# Fitting an antibody to a DUF5615 surface

Carboxylates are costly to take out of water, while nonpolar side chains are readily buried. A site on a DUF5615 domain-containing protein from a Chloroflexota bacterium sets the two side by side, and the antibody Fv followed here has to cope with both.

Target: MPLALLCDEHIDYDIIVGLVGQGIDAVSAQQIGLAATDDALILAEARRLGRVIYTGDDDYLLLNSSGILHPGIFYHHPLKYSIGQAIDAVATACQVLSAEEMANRVEFL

Starting Fv: VH: DVQLQESGPSLVKPSQTLSLTCSVTGDSIRNHKWSWIRKFPGNRLEYMGFVSYSGSTYYNPSLKSRISITRDTSKNQYYLDLNSVTTEDTATYYCANSKGPYWGQGTLVTVSA VL: DIVLTQSPATLSVTPGNSVSLSCRASQSIEGVLHWYQQKSHESPRLLIKYASALLSGIPSRFSGSGSGTDFTLSINSVETEDFGMYFCQQTLTTPRTFGGGTKLEIK

Backbone model:
């Protein structure tokens, strides 16, 4: 069962469209009313929804190391991939990794 | 090396709009979330709001009907407009990136008849 | 709104001694508390994020602890440059709020 995603506000919308086109349940923070929302509150909502957070914001790395619980974080630097490369990397991770494996973990993509 | 500088009037009359500019150097304004914070006499800090990566805003509910935060990415600036000010709005106003560590030096704005 | 209560309001200390500053939240904010220092005529300086994560460039004599409602900023061996105001801030619940501050002054 592929992981569902909550994509951070800065994630390019074309990546989100591409993920949905590959059958990944991905929504952006904007789509669910979390535009202009603090990272800790976004993380709390991801926990409520059971969605892995997809982000290039390294503040989530500090949140993780502080011990705050979450369903998992996919992290890569915003400039690491082209749009197509990001879609492929994220979609593969969603299909290969389980919710149990991702709980309270950062996966560096 | 990100640097922020507030600019605008130091004196505003009651009922007018307080308008401030934050000029950012050292990075593109698109790469951060940007806040306005104010410090009242007596050392009370109030978080006013921020503008996010997409241009979406959050405003403190105590200011919601009076506050506007906007940005101009071509000038690498973001702005505070606070409408209908009273003497209670006298404070030092700071611009900052929302997550730290970058803050402007602050600008004192006095609201007085 | 979440109220952050800082104590003491003023703390007098001789340089070289250690101090602890308290910040208490009116309800649980988990670990989502940040500490700022503000010296006279300067802007606030972020010291610690998420209760205990010391920012780069901040001296190791600063440390933070706590979760839930009770938080502490500790300064081992206070130096003369450490005098000033200290504020806590929570960003778990909107609106984001600051504590009233603790003034650290020379004894």

Every structure and outcome here is computed, and nothing has been measured in a lab. HC and LC mark the binder's heavy and light chains, numbered sequentially, and all other residues are the target's. Each variant is made from, and compared with, the best design so far, called the template.

## The edges of the site and HC CDR3

Is HC Y53G, which removes a ring lying against target Glu9 and His10, a help, a hindrance or neither?

A predicted hindrance, so the template stays. Glycine makes no lasting contact, and the salt bridge from HC Lys33 to target Asp39 disappears, along with some packing by HC Phe50 and HC Ser52. A side chain here probably helps seat the loop.

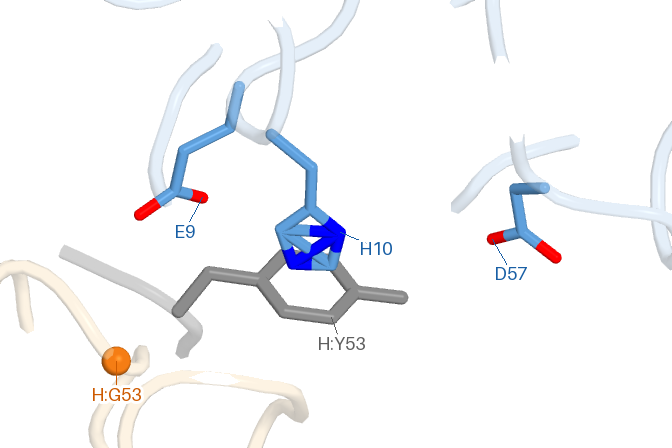
HC Y53G, with the old side chain in gray, the new residue in orange, and target Glu9, His10 and Asp57 in blue. The close-ups each come from a single predicted structure, whose polar contacts are dashed; the description keeps to bonds found in a majority of the models.

Does HC Y53M/LC E30Y cost any binding, given that it replaces the same ring and a glutamate paired with target Arg47?

No, it gains predicted binding and becomes the template. HC Met53 still covers target Glu9 and His10, while LC Tyr30 trades the salt bridge for packing against target Ile68. The HC Asn31 backbone gains a hydrogen bond to target His10, though HC Lys33 loses target Asp39. Burying Ile68 may help, but this pair cannot apportion the credit.

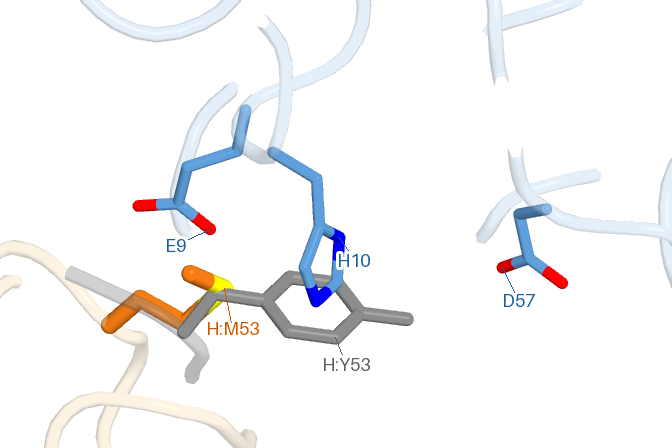
HC Y53M beside target Glu9, His10 and Asp57.

HC Ser98 has no stable contact with the target. Does HC S98N leave affinity intact?

Yes, predicted affinity is about the same, and the template keeps serine. Asparagine only grazes target Asp38, probably too lightly to matter.

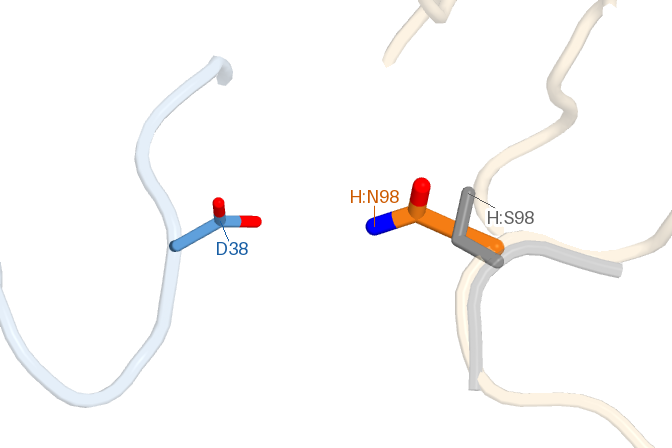
HC S98N near target Asp38.

## The light chain's footprint

HC Tyr58 rests on target Ala36, and LC Tyr50 on target Asp59, Leu62 and Leu63. How does HC Y58F/LC Y50V alter the interaction?

The modelled interaction is diminished, and the pair is dropped. HC Phe58 hardly reaches Ala36. LC Val50 keeps Leu62 and adds target Ser66, but leaves Asp59 and Leu63. Thinner packing at either position could be responsible.

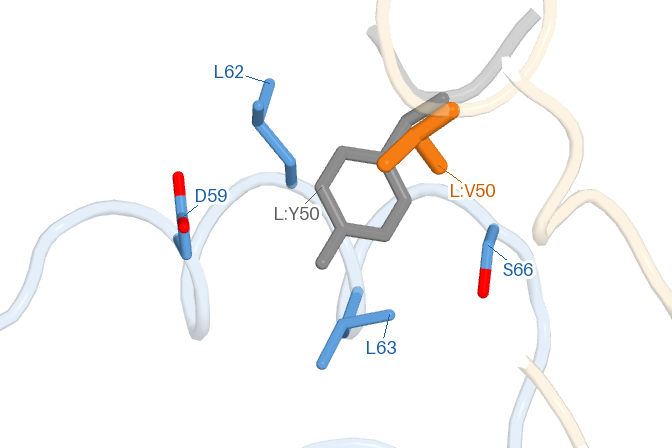
LC Y50V with target Asp59, Leu62, Leu63 and Ser66.

True or false: LC Y30Q, replacing the ring on target Ile68, would outperform the template?

False, it is predicted to underperform, so tyrosine stays. Glutamine still meets Ile68, while HC Lys99 slips from a salt bridge with target Asp59 to simple packing. An aromatic face probably suits isoleucine better than a polar amide does.

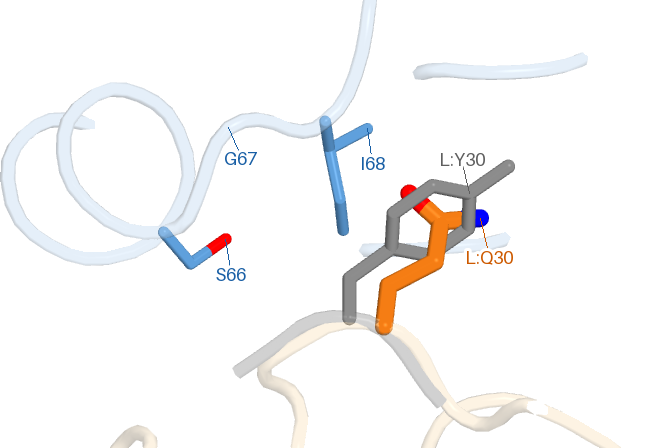
LC Y30Q with target Ser66, Gly67 and Ile68.

LC Tyr50 covers the target's Asp59 helix, and LC Arg96 forms a salt bridge with target Asp38. What is the verdict on LC Y50I/R96N?

A large hindrance in the prediction, and neither mutation is kept. LC Ile50 holds target Leu62 and Leu63 but not Asp59, and LC Asn96 merely brushes Asp38. Losing the charge pair plausibly compounds the loss of the ring.

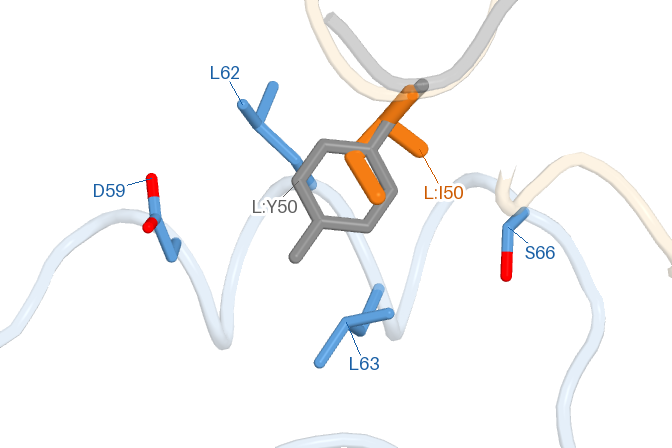
LC Y50I against target Asp59, Leu62, Leu63 and Ser66.

## The acidic loop and the neighboring helices

HC Lys33 hydrogen-bonds to the backbone of target Thr37, and LC Leu92 skims target Ala40, Leu41 and Ile68. Does HC K33R/LC L92Y cost anything?

No, predicted binding improves, and this becomes the template. HC Arg33 forms salt bridges with target Glu9 and Asp39 and hydrogen bonds to the backbone of Ala35 and Thr37, while LC Tyr92 settles against Ile68. HC Asn31 and HC Ser54 lose hydrogen bonds. Arginine's broad guanidinium group can serve several acceptors at once, a likely advantage, though the tyrosine may also contribute.

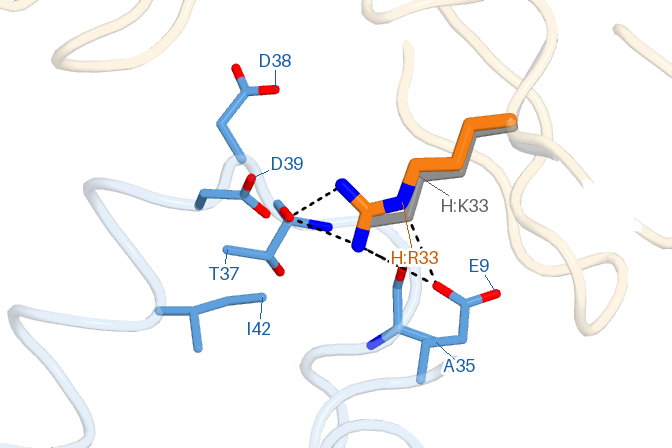
HC K33R among target Glu9, Ala35, Thr37, Asp38, Asp39 and Ile42.

Does LC Y50T, changing only the ring over target Asp59, Leu62 and Leu63, leave affinity intact?

No, predicted affinity drops, and the template stands. Threonine reaches only Leu62. This isolates the position and suggests that a short branched side chain cannot span the helix surface as tyrosine does.

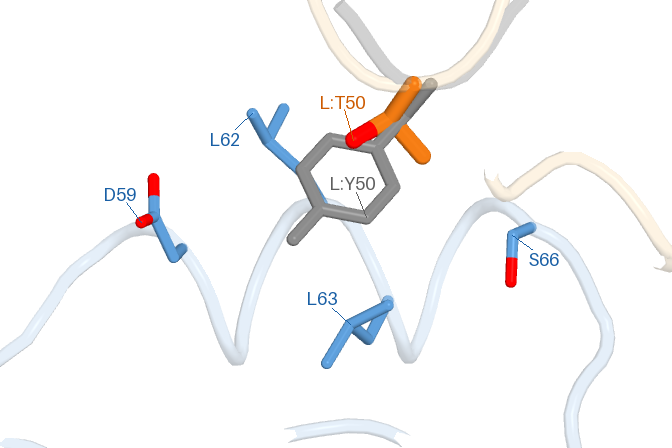
LC Y50T with target Asp59, Leu62, Leu63 and Ser66.

How does LC Y50N/Y92R, replacing that ring and the one on target Ile68, alter the interaction?

The computed interaction is greatly diminished, so both tyrosines remain. LC Asn50 retains only target Leu62, and LC Arg92 makes glancing contact with target Ala40, Leu41, Ala44 and Ile68. Polar and charged groups seem poor partners for these nonpolar patches.

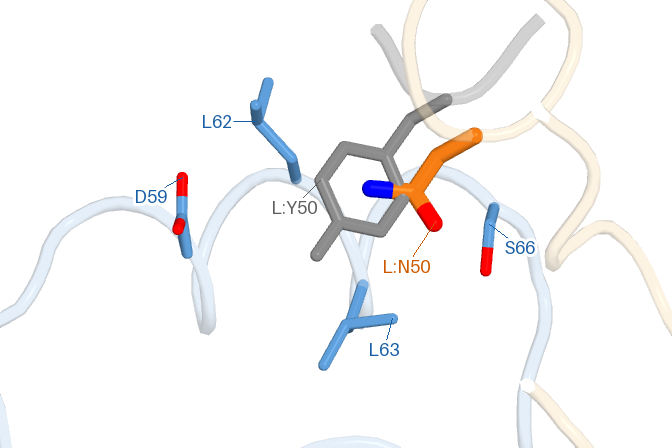
LC Y50N beside target Asp59, Leu62, Leu63 and Ser66.

HC Arg33 links target Glu9, Asp39 and the loop backbone, while LC Thr91 lightly touches target Asp38 and Ala40. True or false: HC R33G/LC T91P would outperform the template?

False, it is predicted to fall far behind and is discarded. Glycine loses the whole arginine network, and HC Phe50 parts from target Thr37. Proline keeps threonine's faint contacts, so the missing arginine is the likelier cause, although proline could also strain its loop.

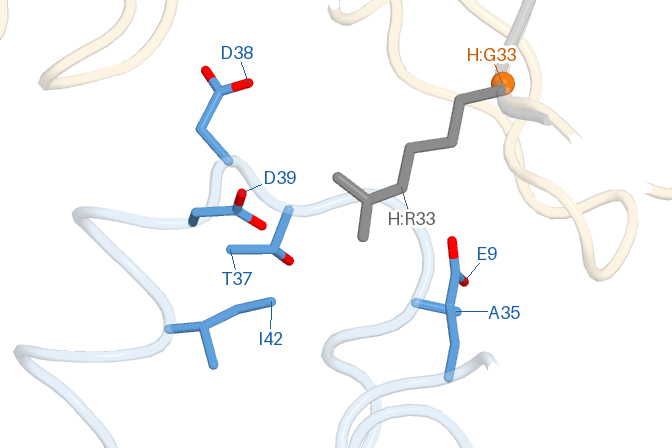
HC R33G with target Glu9, Ala35, Thr37, Asp38, Asp39 and Ile42.

## The heavy chain loops and LC CDR3

HC Pro101, in CDR3, makes no steady contact with the target. Is HC P101T a help, a hindrance or neither?

A predicted help, and it joins the template. Threonine has no steady contact either. Elsewhere, HC Ser54 regains its hydrogen bond to target Glu9, and HC Lys99 loses a salt bridge with target Asp39. The contacts do not clearly explain the gain, which may reflect altered loop flexibility.

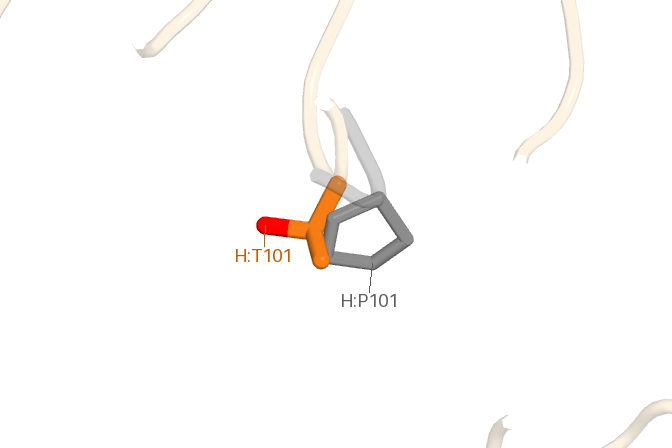
HC P101T, with no target residue close enough to be drawn.

HC Ser52 rests on target Ala35 and hydrogen-bonds to target Glu9, both also partners of HC Arg33. Does HC R33Y/S52L cost any binding?

Yes, much predicted binding is lost, and the template is unchanged. The variant cannot be placed reliably on the target, so its contacts are unknown. Removing a positive charge and adding nonpolar bulk beside Glu9 is a plausible cause.

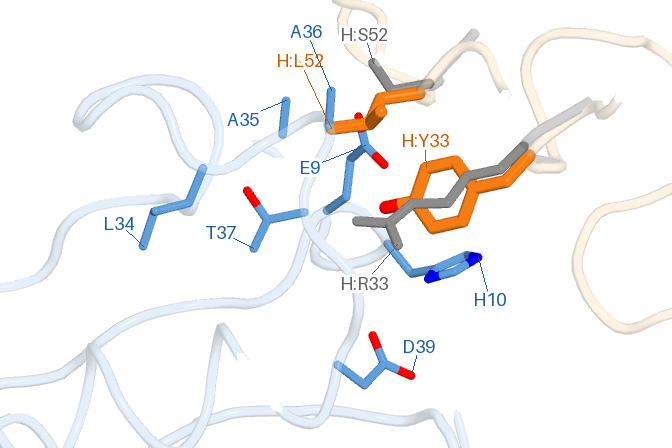
HC R33Y/S52L laid onto the template's pose, with target Glu9, His10, Leu34, Ala35, Ala36, Thr37 and Asp39.

HC Lys99 forms salt bridges with target Asp57 and Asp59. Does HC K99R leave affinity intact?

No, predicted affinity falls, so lysine stays. Arginine keeps those bridges, but HC Ser52 and HC Ser54 lose their hydrogen bonds to target Glu9. The larger group may shift the fit, so conserving charge need not conserve the interface.

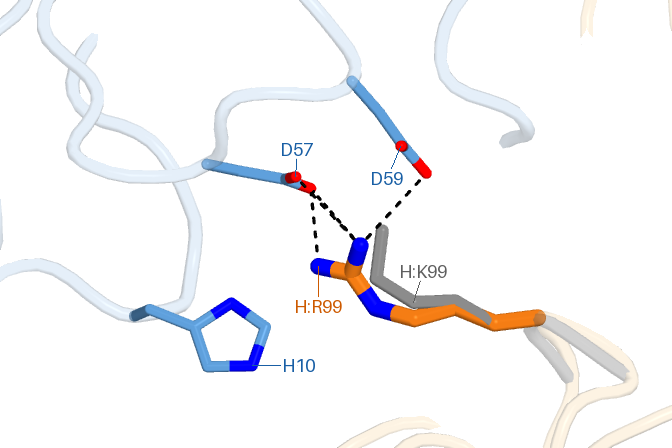
HC K99R near target His10, Asp57 and Asp59.

HC Phe50 lies against target Ala36 and Thr37, and HC Ser52 engages target Glu9 and Ala35. How does HC F50V/S52T alter the interaction?

It leaves the modelled interaction essentially unaltered, and the template is retained. Valine scarcely meets Ala36, and HC Arg33 loses its bridge to target Asp39. Threonine keeps the Glu9 hydrogen bond and covers both Ala35 and Ala36, so its extra methyl may offset the losses.

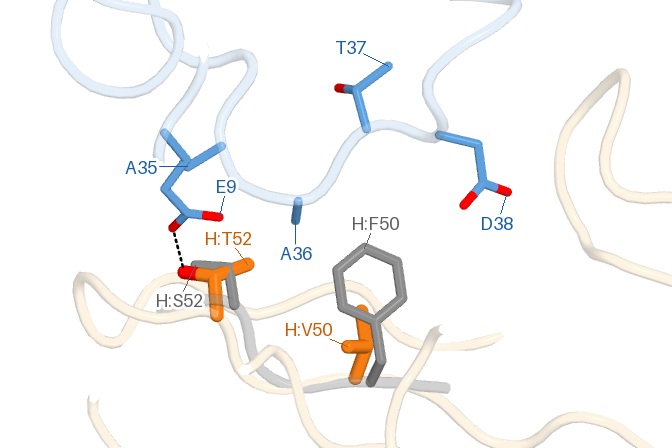
HC F50V/S52T with target Glu9, Ala35, Ala36, Thr37 and Asp38.

True or false: HC R33W/S52D, replacing the arginine and serine that share target Glu9 and Ala35, would outperform the template?

False, it is predicted to do far worse and is set aside. No dependable binding arrangement emerges. Presumably aspartate repels Glu9, while bulky tryptophan cannot supply arginine's charge.

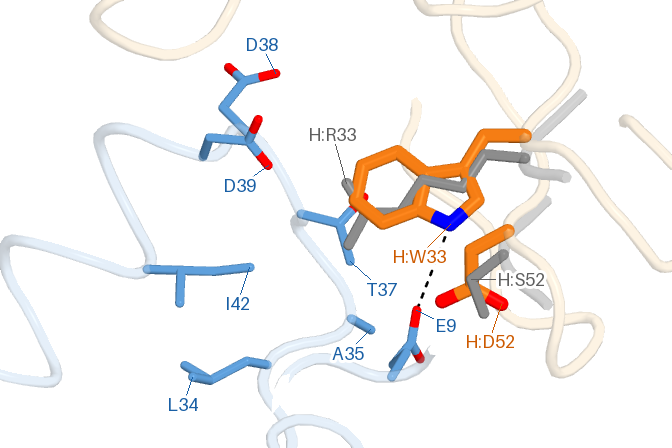
HC R33W/S52D laid onto the template's pose, with target Glu9, Leu34, Ala35, Thr37, Asp38, Asp39 and Ile42.

LC Thr93 grazes target Leu41, and LC Arg96 pairs with target Asp38. What is the verdict on LC T93S/R96E?

A large predicted hindrance, and it is not adopted. Neither new residue holds a contact, and the heavy chain loses interactions with target Glu9, Thr37 and Asp39. Charge reversal opposite Asp38 is the likeliest cause, though it is not tested alone.

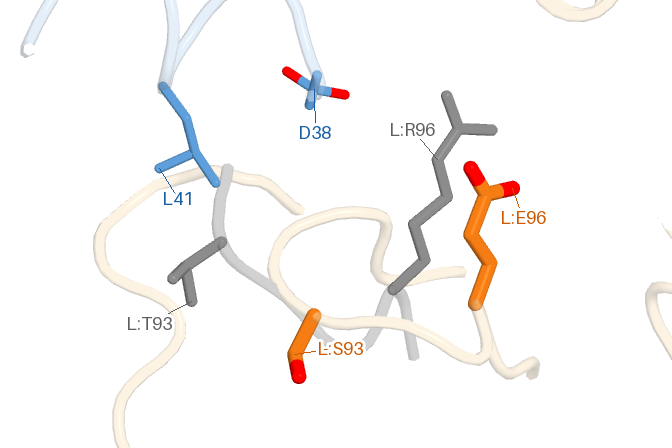
LC T93S/R96E with target Asp38 and Leu41.

## The whole interface

The best design carries HC K33R/Y53M/P101T and LC E30Y/L92Y. It has a confidently modelled interface and is predicted to bind far better than the start.

Its sequence: VH: DVQLQESGPSLVKPSQTLSLTCSVTGDSIRNHRWSWIRKFPGNRLEYMGFVSMSGSTYYNPSLKSRISITRDTSKNQYYLDLNSVTTEDTATYYCANSKGTYWGQGTLVTVSA VL: DIVLTQSPATLSVTPGNSVSLSCRASQSIYGVLHWYQQKSHESPRLLIKYASALLSGIPSRFSGSGSGTDFTLSINSVETEDFGMYFCQQTYTTPRTFGGGTKLEIK

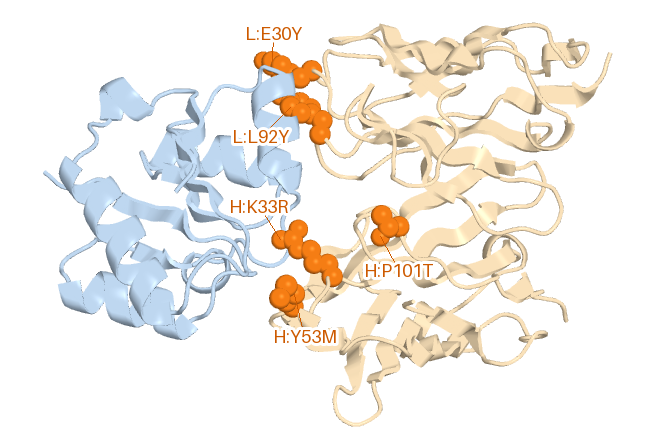
The final complex, with the target in pale blue, the binder in pale orange and side chains that differ from the start as orange spheres.

What does this target want from a binder?

The predictions favor well-fitted positive charges against its carboxylates: arginine at HC 33 for target Glu9, Asp39 and the nearby backbone, lysine rather than arginine at HC 99 for target Asp57 and Asp59, and arginine at LC 96 for target Asp38. Over the nonpolar patches they favor tyrosine, at LC 50 for target Leu62 and Leu63 and at LC 30 and LC 92 for target Ile68.

Near target Glu9, they favor a small hydroxyl side chain at HC 52 and one that can pack, such as methionine, at HC 53. Away from direct contact, threonine is preferred to proline at HC 101. The evidence for HC 33, HC 52, LC 92 and LC 96 comes only from paired mutations, so it is less certain.

The predictions argue against acidic residues facing target Glu9 or Asp38, against giving up either arginine, against glycine at HC 53, and against trading the light chain's contact tyrosines for smaller or more polar side chains.